Nanobody variants against an AbiEii/AbiGii toxin family protein

The target is a nucleotidyl transferase of the AbiEii/AbiGii toxin family.

Target sequence: MTVRGQLLLMLQTVAEALGEDFRERLVFVGGCTTALFITDEVTLEDVRATDDVDLIVDLAGYGEWAQLREELRQRGFAESPEDNVICRMRLRDLKVDFMPDDAGILGFTSHWYAAGIETAVTHELTDTLRIKKLSPELFVATKLEAYLGRGAGDLFMSRDMEDILLIVDGRPEIVDEILAAEAEVHRFIAEQFTVLLQNGDFEYFLEGNVRGPAGRTDIVRDRFVAISRGAG

Starting nanobody, numbered sequentially along the chain: EVQLVESGGGLVKPGGSLRLSCAASGFTSSDDISAWFRQAPGKEREFVSKINDGGRLFYADSVKGRFTISRDNAKNSLYLQMNSLRAEDTAVYYCARLISIDGIDVIIWGQGTLVTVSS

Predicted starting complex, target first:
Amino acid sequence: MTVRGQLLLMLQTVAEALGEDFRERLVFVGGCTTALFITDEVTLEDVRATDDVDLIVDLAGYGEWAQLREELRQRGFAESPEDNVICRMRLRDLKVDFMPDDAGILGFTSHWYAAGIETAVTHELTDTLRIKKLSPELFVATKLEAYLGRGAGDLFMSRDMEDILLIVDGRPEIVDEILAAEAEVHRFIAEQFTVLLQNGDFEYFLEGNVRGPAGRTDIVRDRFVAISRGAG
Amino acid sequence: EVQLVESGGGLVKPGGSLRLSCAASGFTSSDDISAWFRQAPGKEREFVSKINDGGRLFYADSVKGRFTISRDNAKNSLYLQMNSLRAEDTAVYYCARLISIDGIDVIIWGQGTLVTVSS
Repeated sequence: MTVRGQLLLMLQTVAEALGEDFRERLVFVGGCTTALFITDEVTLEDVRATDDVDLIVDLAGYGEWAQLREELRQRGFAESPEDNVICRMRLRDLKVDFMPDDAGILGFTSHWYAAGIETAVTHELTDTLRIKKLSPELFVATKLEAYLGRGAGDLFMSRDMEDILLIVDGRPEIVDEILAAEAEVHRFIAEQFTVLLQNGDFEYFLEGNVRGPAGRTDIVRDRFVAISRGAG
Repeated sequence: EVQLVESGGGLVKPGGSLRLSCAASGFTSSDDISAWFRQAPGKEREFVSKINDGGRLFYADSVKGRFTISRDNAKNSLYLQMNSLRAEDTAVYYCARLISIDGIDVIIWGQGTLVTVSS
């Protein structure tokens, strides 16, 4: 089974365990969803493996958090004493993180999660199974934020940067989607792509990470440039 | 404590080969990006090669076709086979791994092993 096939099966397993009510309330995020944004079939072969499934949830306070955890436990999600991450549960061997959009619950959150929930889109995993995922532009924004927070300064050693590159390479629509996004989202991405293009290592990063025929790196670079200049 | 220890560096003539090893200890994660970087005297550290958590291999253009990265998860080890070595390959070679500790990604670096390519 391909890495993409494994990721899709992971998403289906979690989505089925959640049930319809939670699928309507939760938004799938993070690296396990990268493949869902790729429209170029060749690039789908490059998606990275992960055993983590990340979701965001619109919750207020610890009371709702405790209630959520109990409902999830009844659906087969379990907490593990080995996990030092309070938002993490396990579904069999899968690590499933349920991240509130309120920093008061876990002491951290993404700046973009509230907007991500509001702009979430439906994705059909199967004919009968639908989930909500981030819009493409919010996926990029949340990955950039994660890169800045946990992978800062090292393009080559960042799972988040790999995911950003995959979507820019494998989704030509992303340029127009970012340029048409809400102004705050658009400006954030454009500013960060400007910083990337000025990074002396970025050209080496593209050359080492983009596959394809001669000229493919130039195509991908032009997309980064188009997004960076559209901040206008 | 998580540690990376490189070995296998040394002096070699141009055109020769070396195999670098990086042994890891104290790891509890299996899904890591593993990489080799190098730093020549007076230069910034540069990317050489990586293998991501999906097993995809990446190489800097300057080493493509000459270097091969591999890993053995059972031995918790990373390798770099270097063939057709050139004088410009002279550098201290560092292994690096991206691991997740409590949901935070951390890059662990080795202390380096010197490779000298000289007549």

All structures and outcomes here are computed predictions, untested by experiment.

The first design puts phenylalanine in place of Asp102, a nanobody CDR3 residue that hydrogen bonds to the target's Asn84. Predicted affinity decreases, so the starting nanobody remains the template, the best design so far. The ring only grazes Asn84, and binder Lys50 loses its hydrogen bond to target Asn209. A bulky aromatic may fit this polar loop poorly.

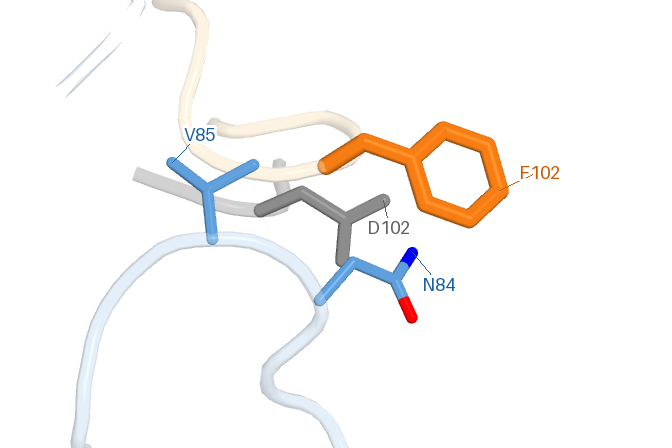
Phenylalanine (new, orange) in place of Asp102 (old, gray), with target Asn84 and Val85 (blue). In every panel, a dashed line is a polar contact in that particular model; the discussion ignores those that don't recur across predictions.

Next comes lysine in place of Asp31, a CDR1 residue that brushes target Arg159. Predicted affinity is about the same, and the template stays. The lysine makes a backbone hydrogen bond to Arg159, suggesting that side-chain charge matters little here.

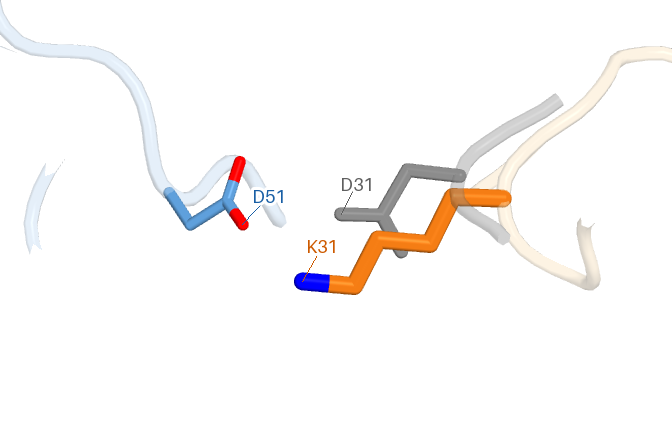
Lysine in place of Asp31, with target Asp51.

Another design has aspartate in place of both Ile33 and Leu98, which rest against target Met157, and tryptophan in place of Asp53, which forms salt bridges with target Arg48 and Arg159. This is expected to hurt binding. The nanobody shifts: Asp33 pairs with Arg48, Asp98 pairs with Arg159, and Trp53 lies against target Val3 and Asp46 through Arg48. Binder Lys50 and Asn52 lose their bonds to target Glu162, which may outweigh the gains.

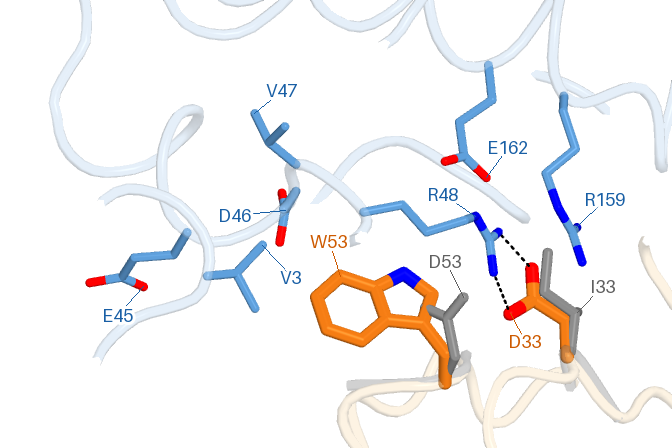
Tryptophan in place of Asp53 and aspartate in place of Ile33 near target Arg48, Arg159 and Glu162, with the old binder overlaid on the new pose.

Threonine in place of Arg56, serine in place of Asp102 and lysine in place of Asp105 come together. The old residues bond to target Asp46, Asn84 and Arg159, respectively. Predicted affinity decreases sharply. No reliable pose emerges, but removing two salt bridges and putting a positive charge near Arg159 are plausible causes.

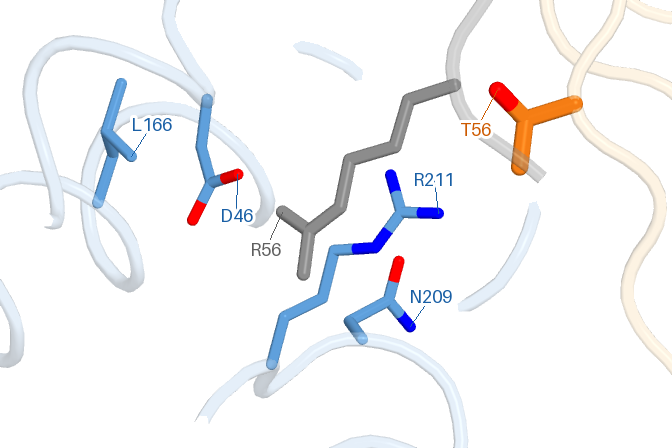
Threonine in place of Arg56, with target Asp46, Asn209 and Arg211.

The next design has asparagine in place of Asp31, glutamate in place of Asp53 and leucine in place of Asp102. On the target, these aspartates respectively brush Arg159, bridge Arg48 and Arg159, and bond to Asn84. Predicted binding holds about steady, and the template is kept. Glu53 preserves both salt bridges and Leu102 leans on Asn84, though Asn31 has no lasting contact and binder Asn52 loses its bond to target Glu162. Either acid seems acceptable at position 53.

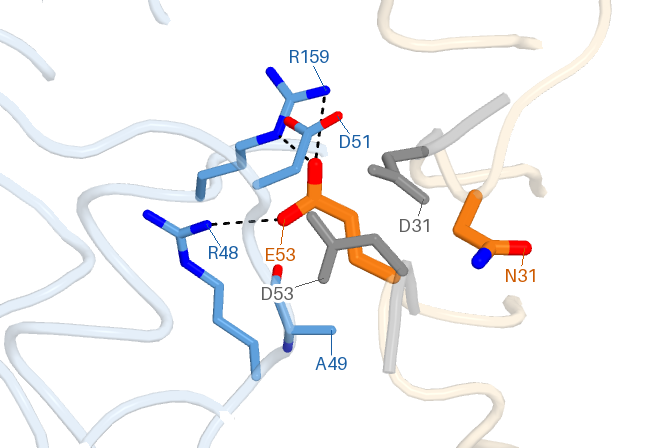
Glutamate in place of Asp53 and asparagine in place of Asp31, with target Arg48, Asp51 and Arg159.

Asparagine in place of Asp53, the partner of those arginines, is then combined with isoleucine in place of Leu98 and valine in place of Ile107, both of which touch target Met157. This is predicted to impair binding severely, and the nanobody cannot be placed with confidence. The mutations look mild, but the lost charge and reshaped hydrophobic surface could each matter.

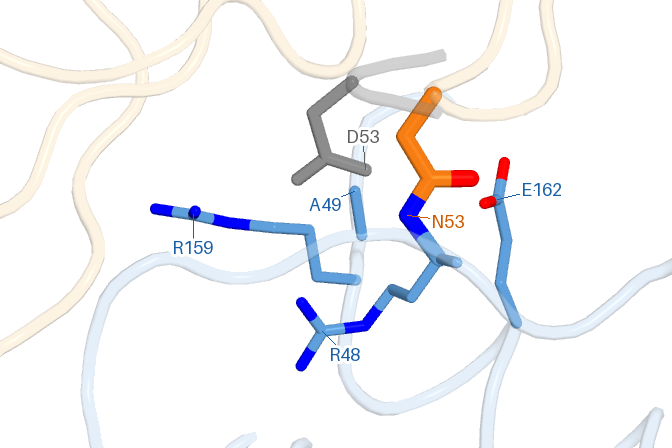
Asparagine in place of Asp53, with target Arg48, Arg159 and Glu162.

Another design puts lysine in place of Asn52, tyrosine in place of Phe58 and glutamine in place of Ala96. Asn52 hydrogen bonds to target Glu162, Phe58 covers target Asn209, and Ala96 just reaches target Met157. Predicted affinity decreases greatly. In a shifted pose, Lys52 pairs with Glu162, Tyr58 spreads over target Gly208, Asn209 and Arg211, and Gln96 meets Met157. These contacts may simply displace better ones, since binder Lys50 and Asp53 each lose a salt bridge and framework Phe37 leaves Met157.

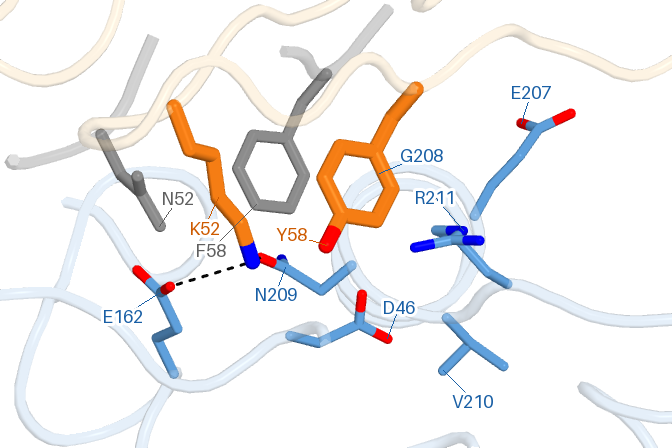
Tyrosine in place of Phe58 and lysine in place of Asn52, with target Glu162, Gly208, Asn209 and Arg211.

Tryptophan in place of Ala35 and tyrosine in place of Ile107 alter two neighbors of target Met157, while isoleucine in place of Asp53 alters the arginines' partner. The combination is expected to hurt binding badly. With no dependable pose, one can only infer that large rings crowd the methionine or that the acid is missed.

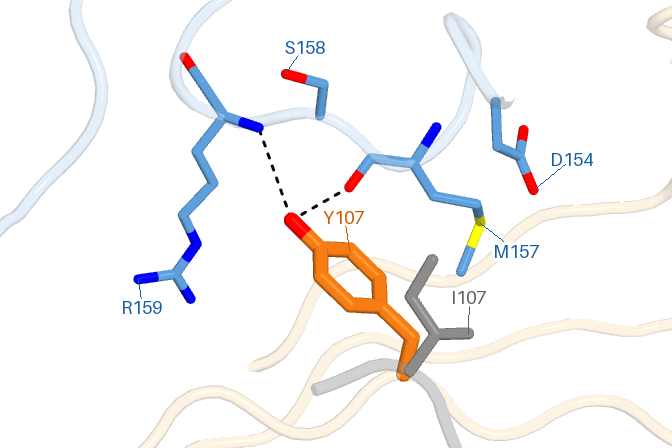
Tyrosine in place of Ile107, with target Asp154, Met157 and Arg159.

Next are tyrosine in place of Asn52, tyrosine in place of Leu98 and leucine in place of Ile107. Asn52 bonds to target Glu162, and the other two flank target Met157. Predicted affinity decreases steeply. The pose is uncertain, so contacts cannot explain the result, though the rings may be too bulky.

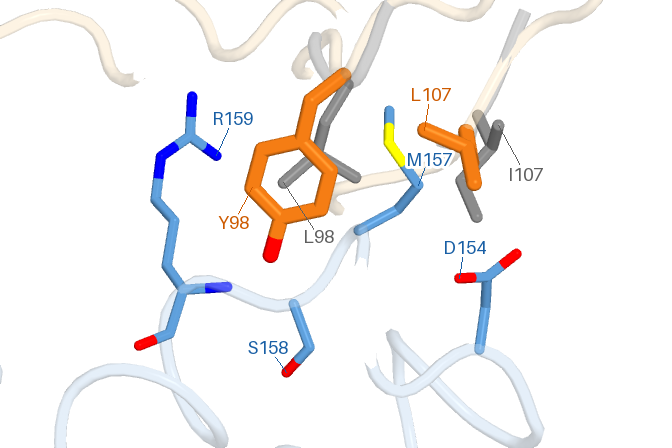
Tyrosine in place of Leu98 and leucine in place of Ile107, overlaid on the template's pose near target Met157 and Arg159.

Glutamate in place of Asp31 lengthens a side chain that skims target Arg159. Predicted affinity is essentially unchanged, and the template stands. Glu31 only grazes target Ala49 and Arg159, while binder Asp32 loses its salt bridge to Arg159, hinting that this bridge is dispensable.

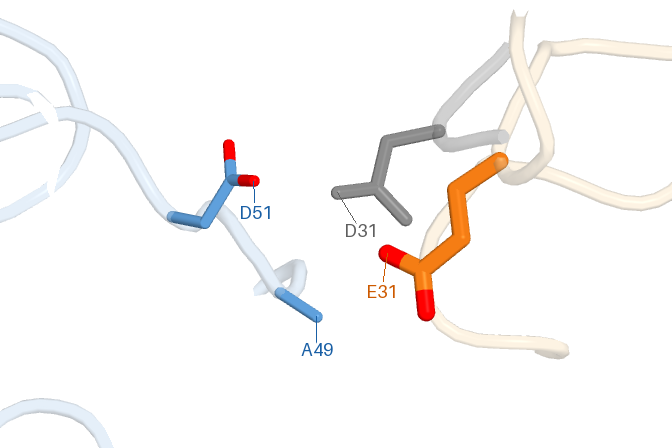
Glutamate in place of Asp31, with target Ala49 and Asp51.

The following design has arginine in place of Asn52, asparagine in place of Phe58 and glutamate in place of Asp102. The old residues contact target Glu162, Asn209 and Asn84, respectively. It is predicted to impair binding. Arg52 pairs with Glu162, Asn58 bonds to the backbone of target Gly208, and Glu102 rests on Asn84. Binder Asp53, however, loses both salt bridges, perhaps disturbed by the long, positive side chain next door.

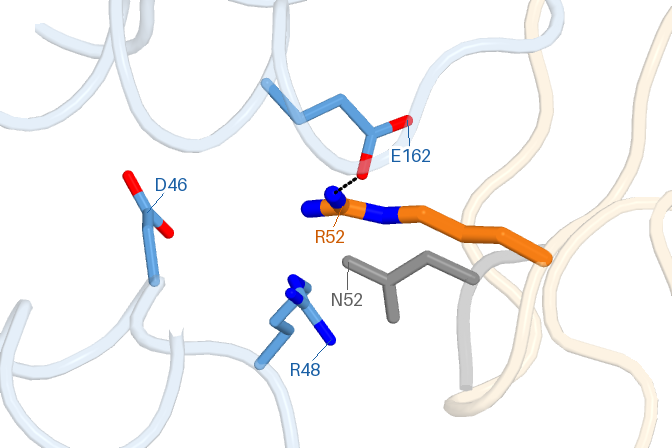
Arginine in place of Asn52, with target Asp46, Arg48 and Glu162.

Leucine in place of both Ser34 and Gly54 comes with proline in place of Ile104. Gly54 lightly touches target Val3 and Ala49, and the others have no steady partner. This is expected to hurt binding greatly, and no trustworthy pose results. Replacing a flexible glycine or adding a rigid proline could distort the binding loops.

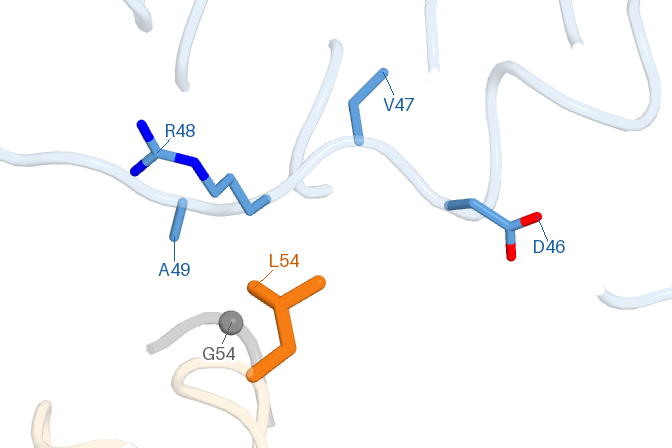
Leucine in place of Gly54, with target Asp46 through Ala49.

Another design has threonine in place of Asp32, leucine in place of Ile33 and tyrosine in place of Phe58. The old residues meet target Arg159, Met157 and Asn209, respectively. Predicted affinity increases, and this becomes the template. Thr32 gives up the salt bridge, while Leu33 and Tyr58 keep the same partners. Leucine may fit the methionine better, but the contacts do not show which mutation helps.

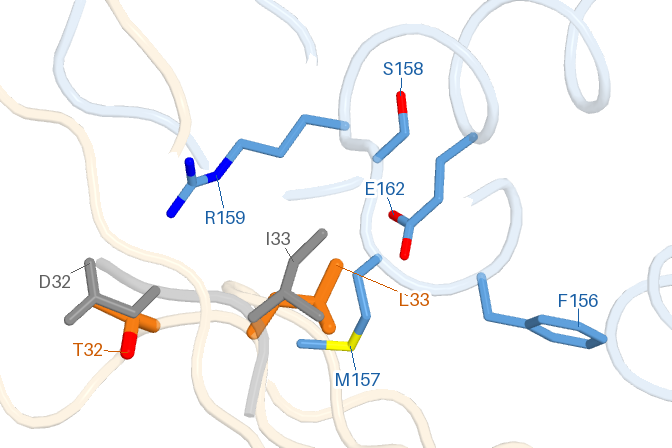
Leucine in place of Ile33 and threonine in place of Asp32, with target Phe156, Met157 and Arg159.

On that template come phenylalanine in place of Tyr58, glutamate in place of Ser100 and leucine in place of Ile104. Tyr58 covers target Asn209, Ser100 has no stable contact, and Ile104 grazes target Arg150. The design is predicted to improve binding, and all three mutations carry forward. Phe58 still covers Asn209, and Leu104 has no regular partner. Glu100 forms salt bridges with target Arg88 and Lys95, a plausible source of the gain despite the like charge of target Asp52 nearby, though its effect is not isolated.

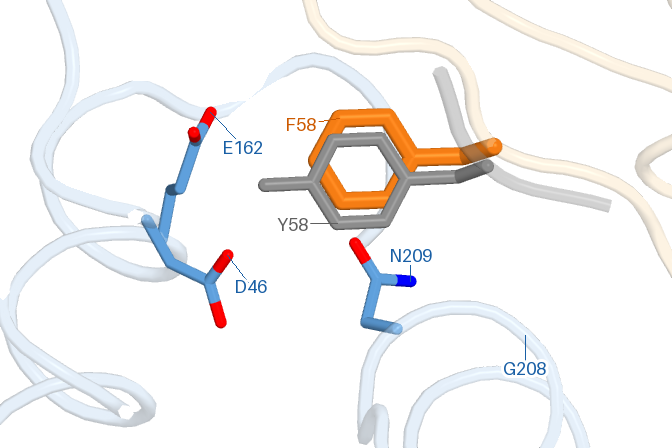
Phenylalanine in place of Tyr58, with target Glu162, Gly208 and Asn209.

Leucine in place of Arg97 changes a CDR3 residue that scarcely reaches target Met157. This is expected to help binding, and the design becomes the template. Leu97 itself still hardly touches Met157, but binder Ala35 now meets that methionine as Ala96 leaves it. Leu104 settles against target Arg150, and Asp105 trades its Arg159 salt bridge for a backbone-to-backbone hydrogen bond with Arg150. Glu100 loses its bridge to Lys95. The benefit is probably indirect, through how CDR3 sits.

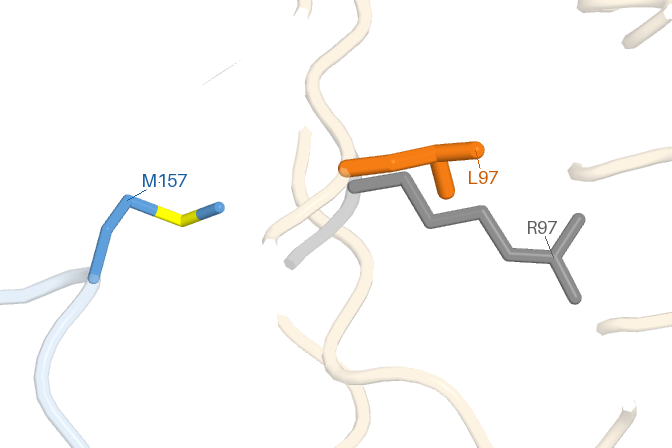
Leucine in place of Arg97, with target Met157.

In CDR2, serine in place of Asp53 joins asparagine in place of Gly54 and lysine in place of Tyr59. Asp53 pairs with target Arg159, while the others brush target Ala49 and Gly208, respectively. Predicted affinity decreases sharply. Ser53 hydrogen bonds to target Glu162, which binder Asn52 releases. Asn54 bonds to the backbone of target Asp46, and Lys59 finds no steady partner. The new bonds may not repay the loss of the acid or the glycine.

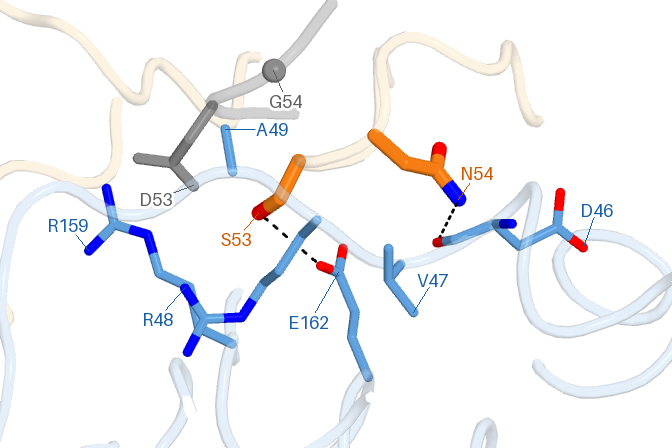
Serine in place of Asp53 and asparagine in place of Gly54, with target Asp46, Arg48, Arg159 and Glu162.

In CDR3, aspartate in place of Leu98 joins asparagine in place of Leu104 and leucine in place of Asp105. Leu98 lies against target Met157 and Arg159, and the others engage target Arg150. This is predicted to impair binding greatly. Asp98 forms salt bridges with both arginines and Leu105 touches them too, but Asp98 leaves Met157, Asn104 loses steady contact, and the backbone bond to Arg150 disappears. Added charge pairs seem a poor substitute for that close fit.

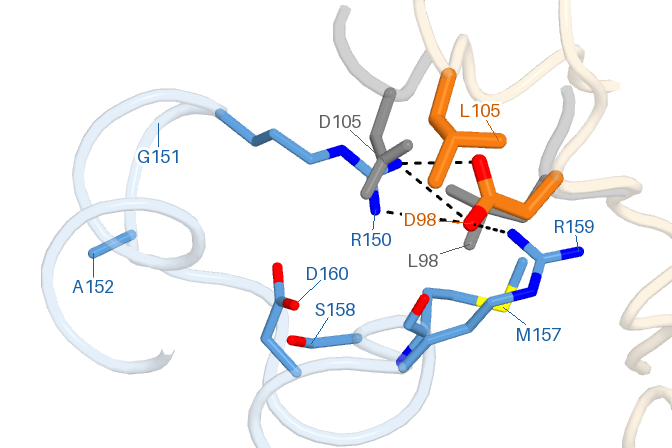
Aspartate in place of Leu98 and leucine in place of Asp105, with target Arg150, Met157 and Arg159.

The best design overall has threonine in place of Asp32, glutamate in place of Ser100, and leucine in place of Ile33, Arg97 and Ile104. Its predicted affinity is far above that of the starting nanobody, and its interface is modelled with confidence.

Its sequence: EVQLVESGGGLVKPGGSLRLSCAASGFTSSDTLSAWFRQAPGKEREFVSKINDGGRLFYADSVKGRFTISRDNAKNSLYLQMNSLRAEDTAVYYCALLIEIDGLDVIIWGQGTLVTVSS

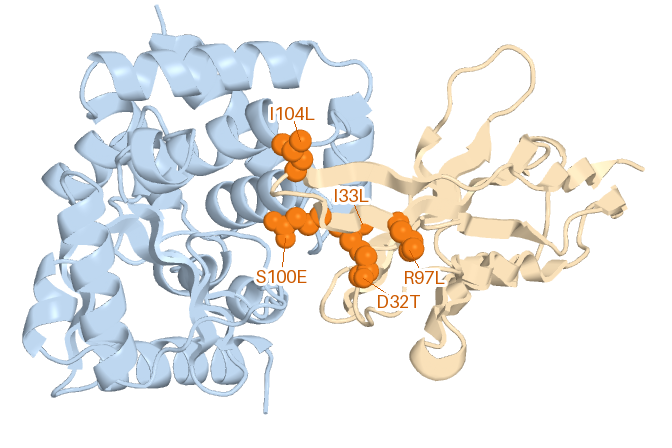
The final complex, with the target pale blue, the nanobody pale orange and side chains that differ from the start as orange spheres.

The predictions favor a hydrophobic cradle for the target loop carrying Phe156 and Met157. Binder Leu33, Ala35, Phe37, Leu98 and Ile107 surround the methionine, while Phe47 meets the phenylalanine. Leucine is preferred to arginine at binder position 97, with Leu104 and the Asp105 backbone engaging target Arg150.

Around that core, they favor an acid at binder position 53 facing target Arg159, and Asn52 bonding to target Glu162. Binder Lys50 reaches target Asn209 and the Phe156 backbone, Arg56 pairs with target Asp46, and an aromatic ring at position 58 covers Asn209. Glutamate at binder position 100 may help, while position 31 tolerates varied polar side chains.

The predictions disfavor phenylalanine at binder position 102. On the less direct evidence of combined mutations, they also argue against losing the acid at 53, replacing Gly54, enlarging Asn52, or adding charges or large rings to the cradle around target Met157.